The target is a DUF6573 family protein from Castellaniella: MNTYEVGHGNRLSSRAQAIRDGRLIDITRQAGRVGFRVPVAITRAAWQDCVEWADTTASHETEDCRLHDLLRELNERAVLASELDPEGVALMRFYRVPAGAEHTVAEVTTLALHSGMDEHDMPIITISLAGEADYSAA

The starting nanobody, numbered sequentially along its chain, is: EVQLVESGGGLVQPGRSLTLSCAASGFTSSYSWSGWYRQAPGKQRELVAAITGGSIKYADSVKGRFTISRDNAKNSIYLQMNSLRPEDTALYYCARFDFSDGNIDLVWGQGTQVTVSS

Modelled complex:
């Protein structure tokens, strides 16, 4: 898409650019391990809230487990959420210990699963906090 | 087992209309992204139209001539094709996300042939 982004007034809105800029994080490999069969990305905000662990003793194993739990929950709940949201966005409650929390008690947040297309008209999924901008090309 | 079945294709003269239908069965959710793609011989499959929630997208080559719609009561999506041109000749496929237990996948139909010629 790099050489094909000319002609529209928003050069920085493509999904590929969002991944390069770190606004989206490509988690396709991890998502495939729990049953996602299309490319998947997560917004920086959702990652920071649900996956990233800011403890100076944090390990990649902790973030891996948090991401796995998130993806498993979304995969298992997507059917019910789709039936409750006719707008094409599945909203799901997810419990996690917030990043940077002084305690270890899980708190609820609302995540959104957006189904759509990238700038190449390829089907994709974006995971965000509820209310974030949709990164699909539609 | 989930299935998508297209119908409504055929041979038509330039300037005429066709309506394609895509009937869904076996899906456990009533809503997901859905779209129509087409593939002419020797060419790559390309998007024609997609519908997600309140958003609709059309390929530039069909804007103003084609209309995608959804009837949730019939578990169906439609493509109304007006002012057909020979370059619209292709095998037309519908596609839909399946949020079935354990898998989030894009399901494709078998396709229906549209041929526009005099």
């Amino acid at each position: 898409m790099n050489t094909y982004e000319v002609g529209h007034g928003n050069r920085l809105s493509s999904r590929a650019q969002a991944i390069r800029d770190g606004r989206l994080i490509d988690i396709t490999r991890q998502a495939g391990r729990v049953g996602f069969r299309v490319p998947v990305a997560i917004t920086r905000a959702a990652w920071q809230d649900c996956v990233e662990w800011a403890d100076t003793t944090a390990s990649h194993e902790t973030e891996d487990c948090r991401l796995h739990d998130l993806l498993r929950e979304l995969n298992e709940r997507a059917v019910l959420a789709s039936e409750l949201d006719p707008e094409g966005v599945a909203l799901m409650r997810f419990y996690r210990v917030p990043a940077g929390a002084e305690h270890t008690v899980a708190e609820v947040t609302t995540l959104a699963l957006h189904s759509g297309m990238d700038e190449h008209d390829m089907p994709i999924i974006t995971i965000s906090l509820a209310g974030e901008a949709d990164y699909s090309a539609a | 087992e989930v299935q998508l079945v297209e119908s409504g294709g055929g041979l038509v003269q330039p300037g005429r209309s066709l309506t394609l239908s895509c009937a869904a069965s076996g899906f456990t959710s009533s809503y997901s992204w859905s779209g129509w793609y087409r593939q002419a011989p020797g060419k790559q499959r390309e998007l024609v139209a997609a519908i997600t929630g309140g958003s609709i997208k059309y390929a530039d080559s069909v804007k103003g001539r084609f209309t995608i719609s959804r009837d949730n009561a019939k578990n169906s999506i439609y493509l109304q094709m007006n002012s057909l041109r020979p370059e619209d000749t292709a095998l037309y496929y519908c596609a839909r996300f399946d949020f079935s237990d354990g898998n989030i996948d894009l399901v494709w139909g078998q396709g229906t042939q549209v041929t526009v010629s005099s």

All structures and outcomes here come from computed predictions, not from measurements.

## Trial 1: G53S

G53S comes out behind the starting design in the prediction. In the binder's CDR2, G53 only grazes the target loop at P86, E87 and G88. The serine variant cannot be placed reliably on the target, so its contacts offer no explanation.

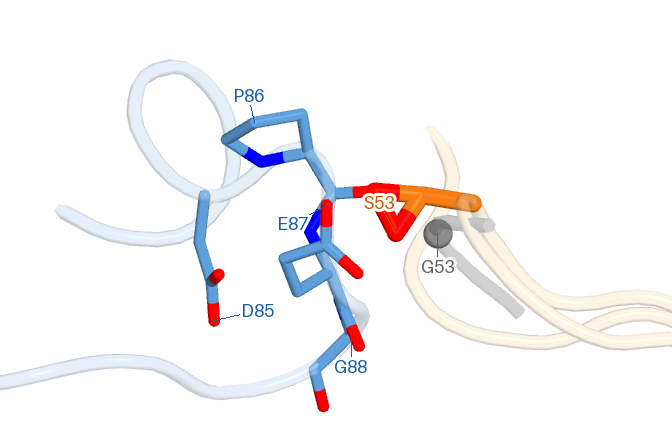
G53S beside target D85 to G88, with the old side chain in gray, the new one in orange and target residues in blue. The close-ups each come from a single predicted structure, whose polar contacts are dashed; the text goes by what most predictions agree on, which may be fewer bonds.

## Trial 2: W33R

With W33R, predicted binding is weaker. W33 in CDR1 rests against target M117, whereas the arginine variant has no dependable placement. A charged side chain probably suits this nonpolar contact poorly.

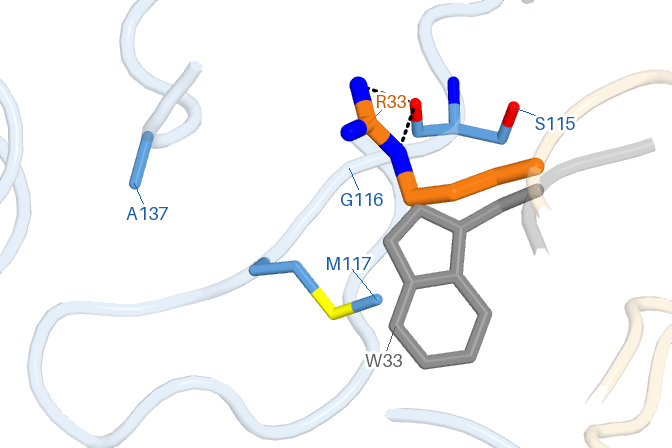
W33R with target S115, G116 and M117.

## Trial 3: S30K

S30K leaves the prediction about level and is not kept. Serine and lysine at this CDR1 position both just brush target E83, with no salt bridge forming. Binder Y31 gains packing against target D85, to no evident benefit.

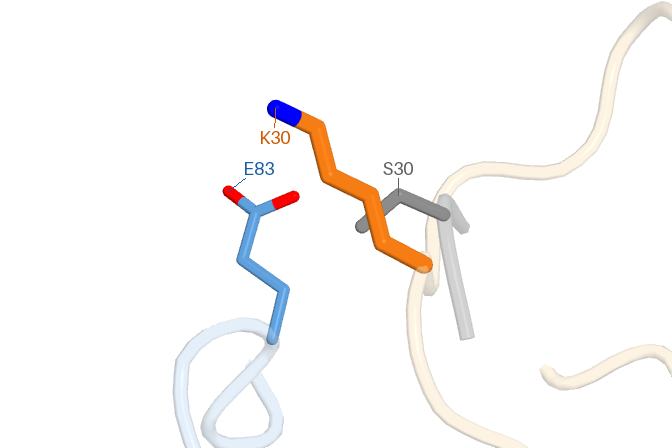
S30K near target E83.

## Trial 4: I104D

The predicted effect of I104D is negative. I104 in CDR3 makes backbone-to-backbone hydrogen bonds with target G35 and R37 and lies against target F36 and I125. The variant's position is uncertain, but burying a carboxylate among these hydrophobic side chains is likely costly.

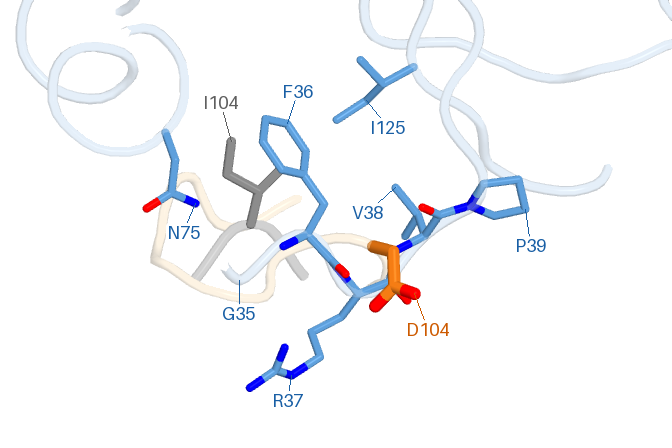
I104D, overlaid on the earlier design's pose, with target G35, F36, R37 and I125.

## Trial 5: G54Q

G54Q is neutral in the prediction, so the starting design remains the running best. G54 in CDR2 skims target E87, and glutamine makes only marginal contact with target P86 and E87. The longer side chain appears to find little to hold.

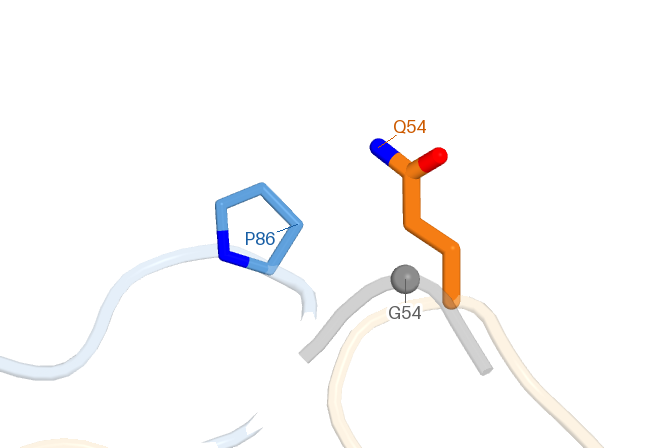
G54Q next to target P86.

## Trial 6: K57Y

Predicted binding weakens with K57Y. K57 in CDR2 forms a salt bridge with target D121, which a neutral tyrosine cannot reproduce. Losing that charge pair is a plausible cause, although the variant yields no trustworthy complex.

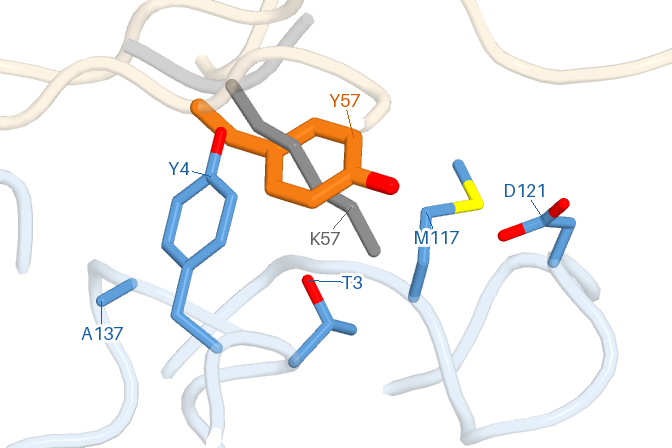
K57Y with target M117 and D121.

## Trial 7: S30G, I104T and D105N

Together, S30G, I104T and D105N fall behind in the prediction. In the running best, S30 hardly reaches target E83, I104 covers target F36 and I125, and D105 leans on target R37. The new contacts are unresolved. A more polar residue at 104, or loss of negative charge beside R37, could be responsible, but the changes are not separated.

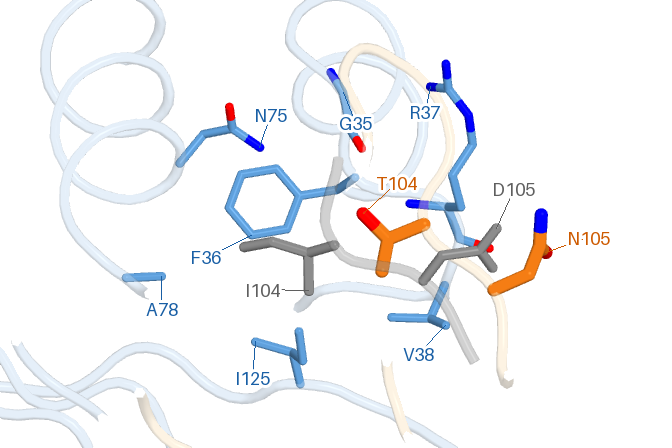
I104T and D105N, overlaid on the earlier design's pose, with target F36, R37 and I125.

## Trial 8: S100P

S100P has a negative predicted effect. S100 in CDR3 makes only glancing contact with target V79, and the variant is not placed with confidence. Contacts do not account for the loss, though proline may restrict the shape of the loop.

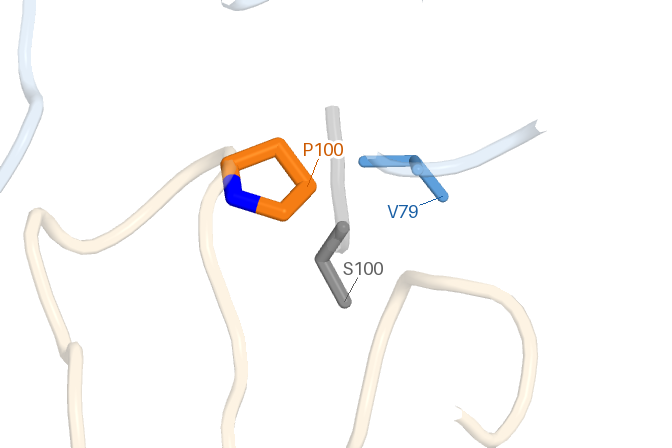
S100P beside target V79.

## Trial 9: W33F

W33F comes out ahead in the prediction and becomes the running best. Phenylalanine keeps the packing that tryptophan has with target M117 and adds target P123. The smaller, wholly nonpolar ring seems to fit this hydrophobic patch better.

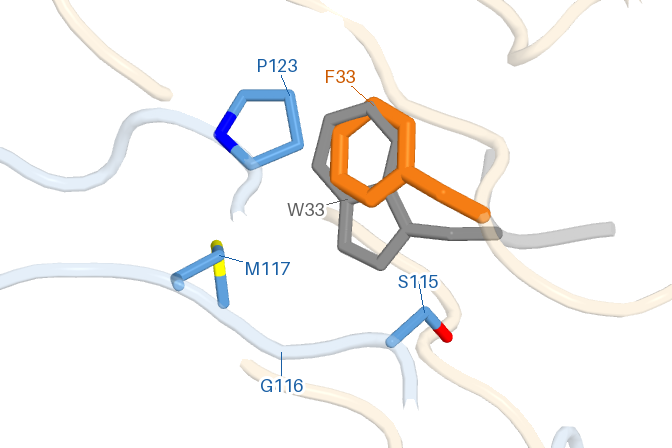
W33F with target S115, G116, M117 and P123.

## Trial 10: F97N

With F97N, predicted binding is far weaker than for the running best. F97 in CDR3 nestles against target V38, S115, P123 and I125, a mostly hydrophobic surface. No reliable arrangement emerges for the variant, and a small polar amide probably cannot replace the ring's broad packing.

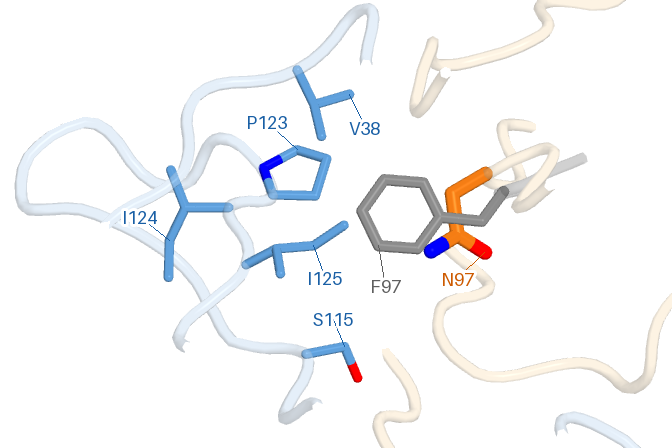
F97N, overlaid on the earlier design's pose, with target V38, S115, P123 and I125.

## Trial 11: F33Y, S55D and G102L

The combination of F33Y, S55D and G102L lands far behind in the prediction. Beforehand, F33 contacts target M117 and P123, S55 in CDR2 has no consistent partner, and the backbone of G102 in CDR3 hydrogen-bonds to target N75. How the variant sits is unclear. A hydroxyl on the nonpolar patch or added bulk at 102 might interfere, but no single change can be blamed.

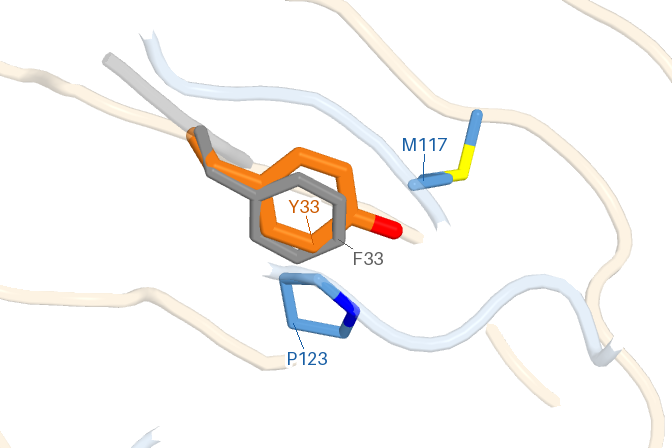
F33Y, overlaid on the earlier design's pose, with target M117 and P123.

## Trial 12: Y31I

The predicted effect of Y31I is positive, and it is carried forward with W33F. In the running best, Y31 in CDR1 lies against target loop residue P86. Isoleucine instead meets L113 and I125 on the target's strands, and the backbone of binder G53 gains a hydrogen bond to target S115. A compact aliphatic side chain may let both CDR1 and CDR2 settle against these strands.

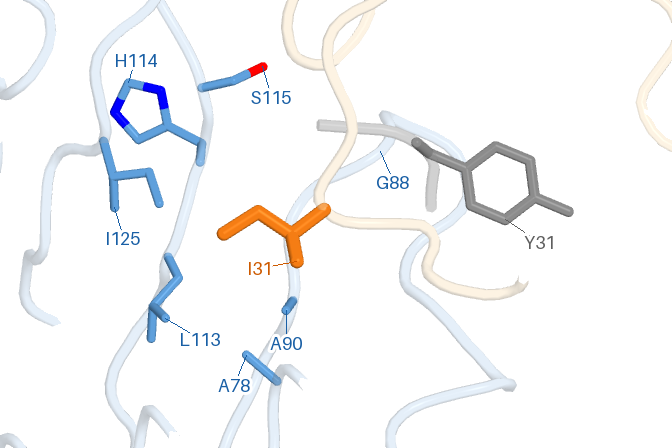
Y31I, with the old binder overlaid on the new pose, near target L113, S115 and I125.

## Trial 13: S32L, G53S and D101R

Predicted binding is stronger with S32L, G53S and D101R, and all three enter the running best. L32 in CDR1 retains the backbone hydrogen bond of S32 to target S115 and adds packing against target V89, L113 and S115. Where G53 has only its backbone bond to S115, S53 hydrogen-bonds to that residue through both backbone and side chain. It also bonds to the backbone of target G88 and sits against target H114 and S115. Neither D101 nor R101 in CDR3 has a stable target contact.

Elsewhere, binder I31 trades target L113 for G88, and binder T52 gains contact with target S115. Binder K57 and N103 lose their packing against target M117 and R37, respectively.

The contacts point to positions 32 and 53 without isolating either. G53S alone is unfavorable in trial 1, so the value of this serine may depend on the surrounding binder residues.

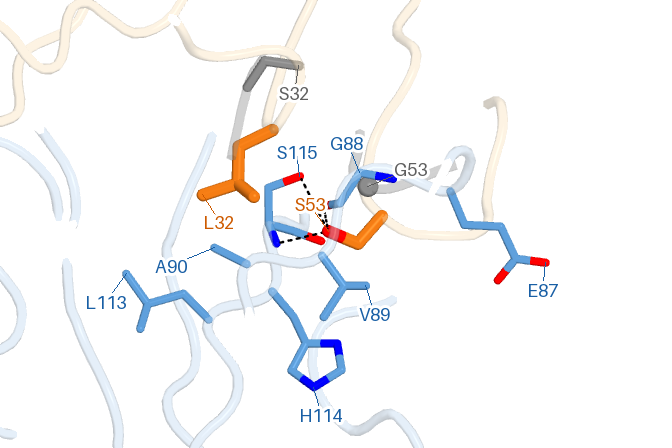
G53S and S32L with target G88, V89, L113, H114 and S115.

## Trial 14: R101Y

R101Y leaves predicted binding essentially unchanged, and R101 stays. Neither side chain engages the target steadily, which may explain the tolerance. Binder L32 loses its contact with target L113 without a clear penalty.

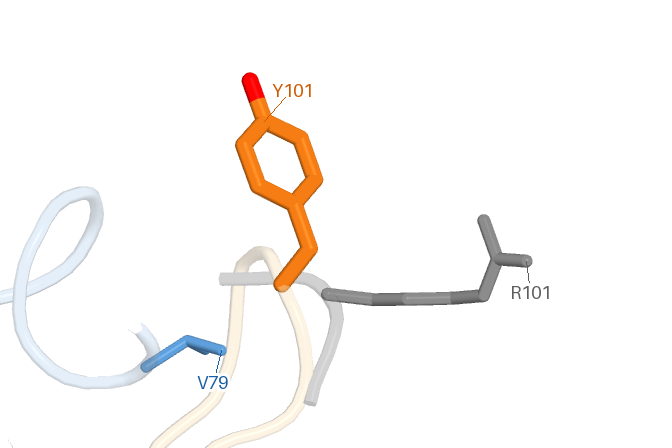
R101Y with target V79.

## Trial 15: S53R

S53R comes out behind the running best in the prediction. The serine's hydrogen bonds to target G88 and S115 disappear, and arginine merely grazes target H114. Binder I31, A50 and T52 lose packing against target G88, M117 and G116, respectively, while binder F99 gains target S82 and binder N103 regains target R37. Arginine is probably too large for the space that serine occupies.

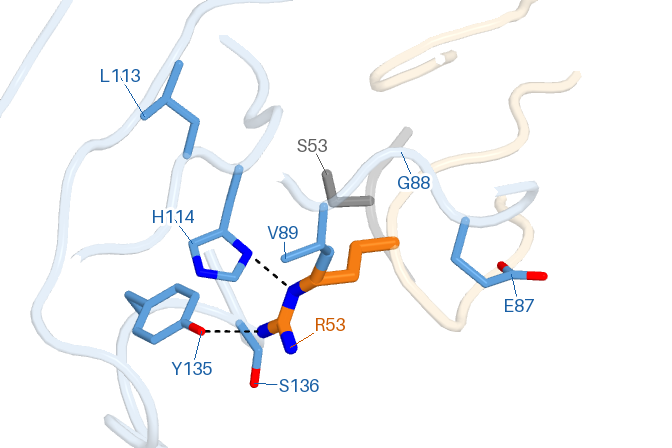
S53R with target E87, G88, V89, L113 and H114.

## Trial 16: F33I, A50W and F97D

The joint predicted effect of F33I, A50W and F97D is strongly negative. In the running best, F33 and CDR2 residue A50 share target M117, F33 also meets target P123, and F97 covers target V38, P123 and I125. The variant has no well-defined position on the target. A charge at 97 fits the loss seen with F97N, but the missing ring at 33 or crowding at 50 may also contribute.

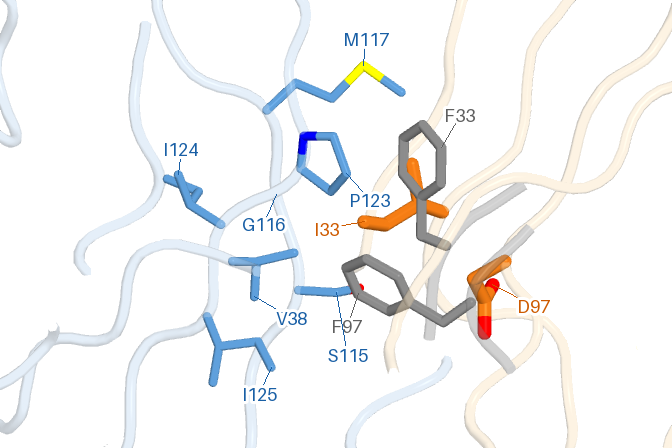
F33I and F97D with target V38, M117, P123 and I125.

## Overall best design

The design from trial 13 ranks highest and comes out far ahead of the start in the prediction, with a confidently modelled interface. It carries Y31I, S32L, W33F, G53S and D101R.

Its sequence is: EVQLVESGGGLVQPGRSLTLSCAASGFTSSILFSGWYRQAPGKQRELVAAITSGSIKYADSVKGRFTISRDNAKNSIYLQMNSLRPEDTALYYCARFDFSRGNIDLVWGQGTQVTVSS

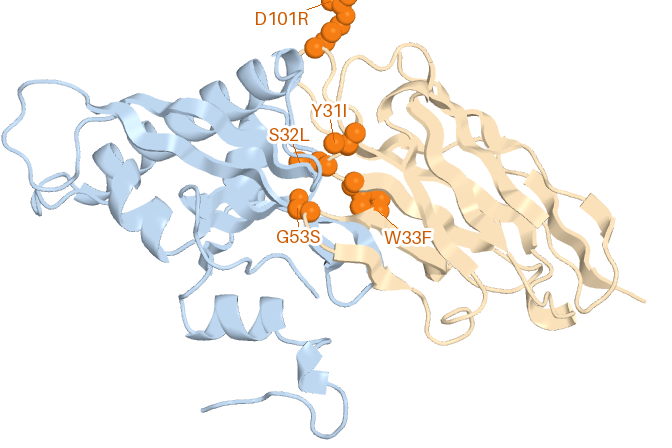
The whole final complex, with the target in pale blue, the binder in pale orange and side chains that differ from the start as orange spheres.

## What the target wants from a binder

The predictions favor a hydrophobic center, with binder F33 on target M117 and P123, and binder F97 on target V38, P123 and I125. Aliphatic side chains extend it: binder I31 meets target L84 and G88 in the final model, L32 meets target V89 and L113, and I104 rests on target F36 while pairing with the backbone of target G35 and R37.

Around this center, the favored design has a small serine at binder position 53, bonding to target G88 and S115, though it is supported only alongside the other retained changes. Complementary charges pair binder K57 with target D121 and binder D105 with target R37. Binder positions 30, 54 and 101 are indifferent to the single changes tried.

The predictions disfavor asparagine in place of the ring at 97, arginine at 33 or 53, aspartate at 104, proline at 100 and tyrosine in place of the positive charge at 57.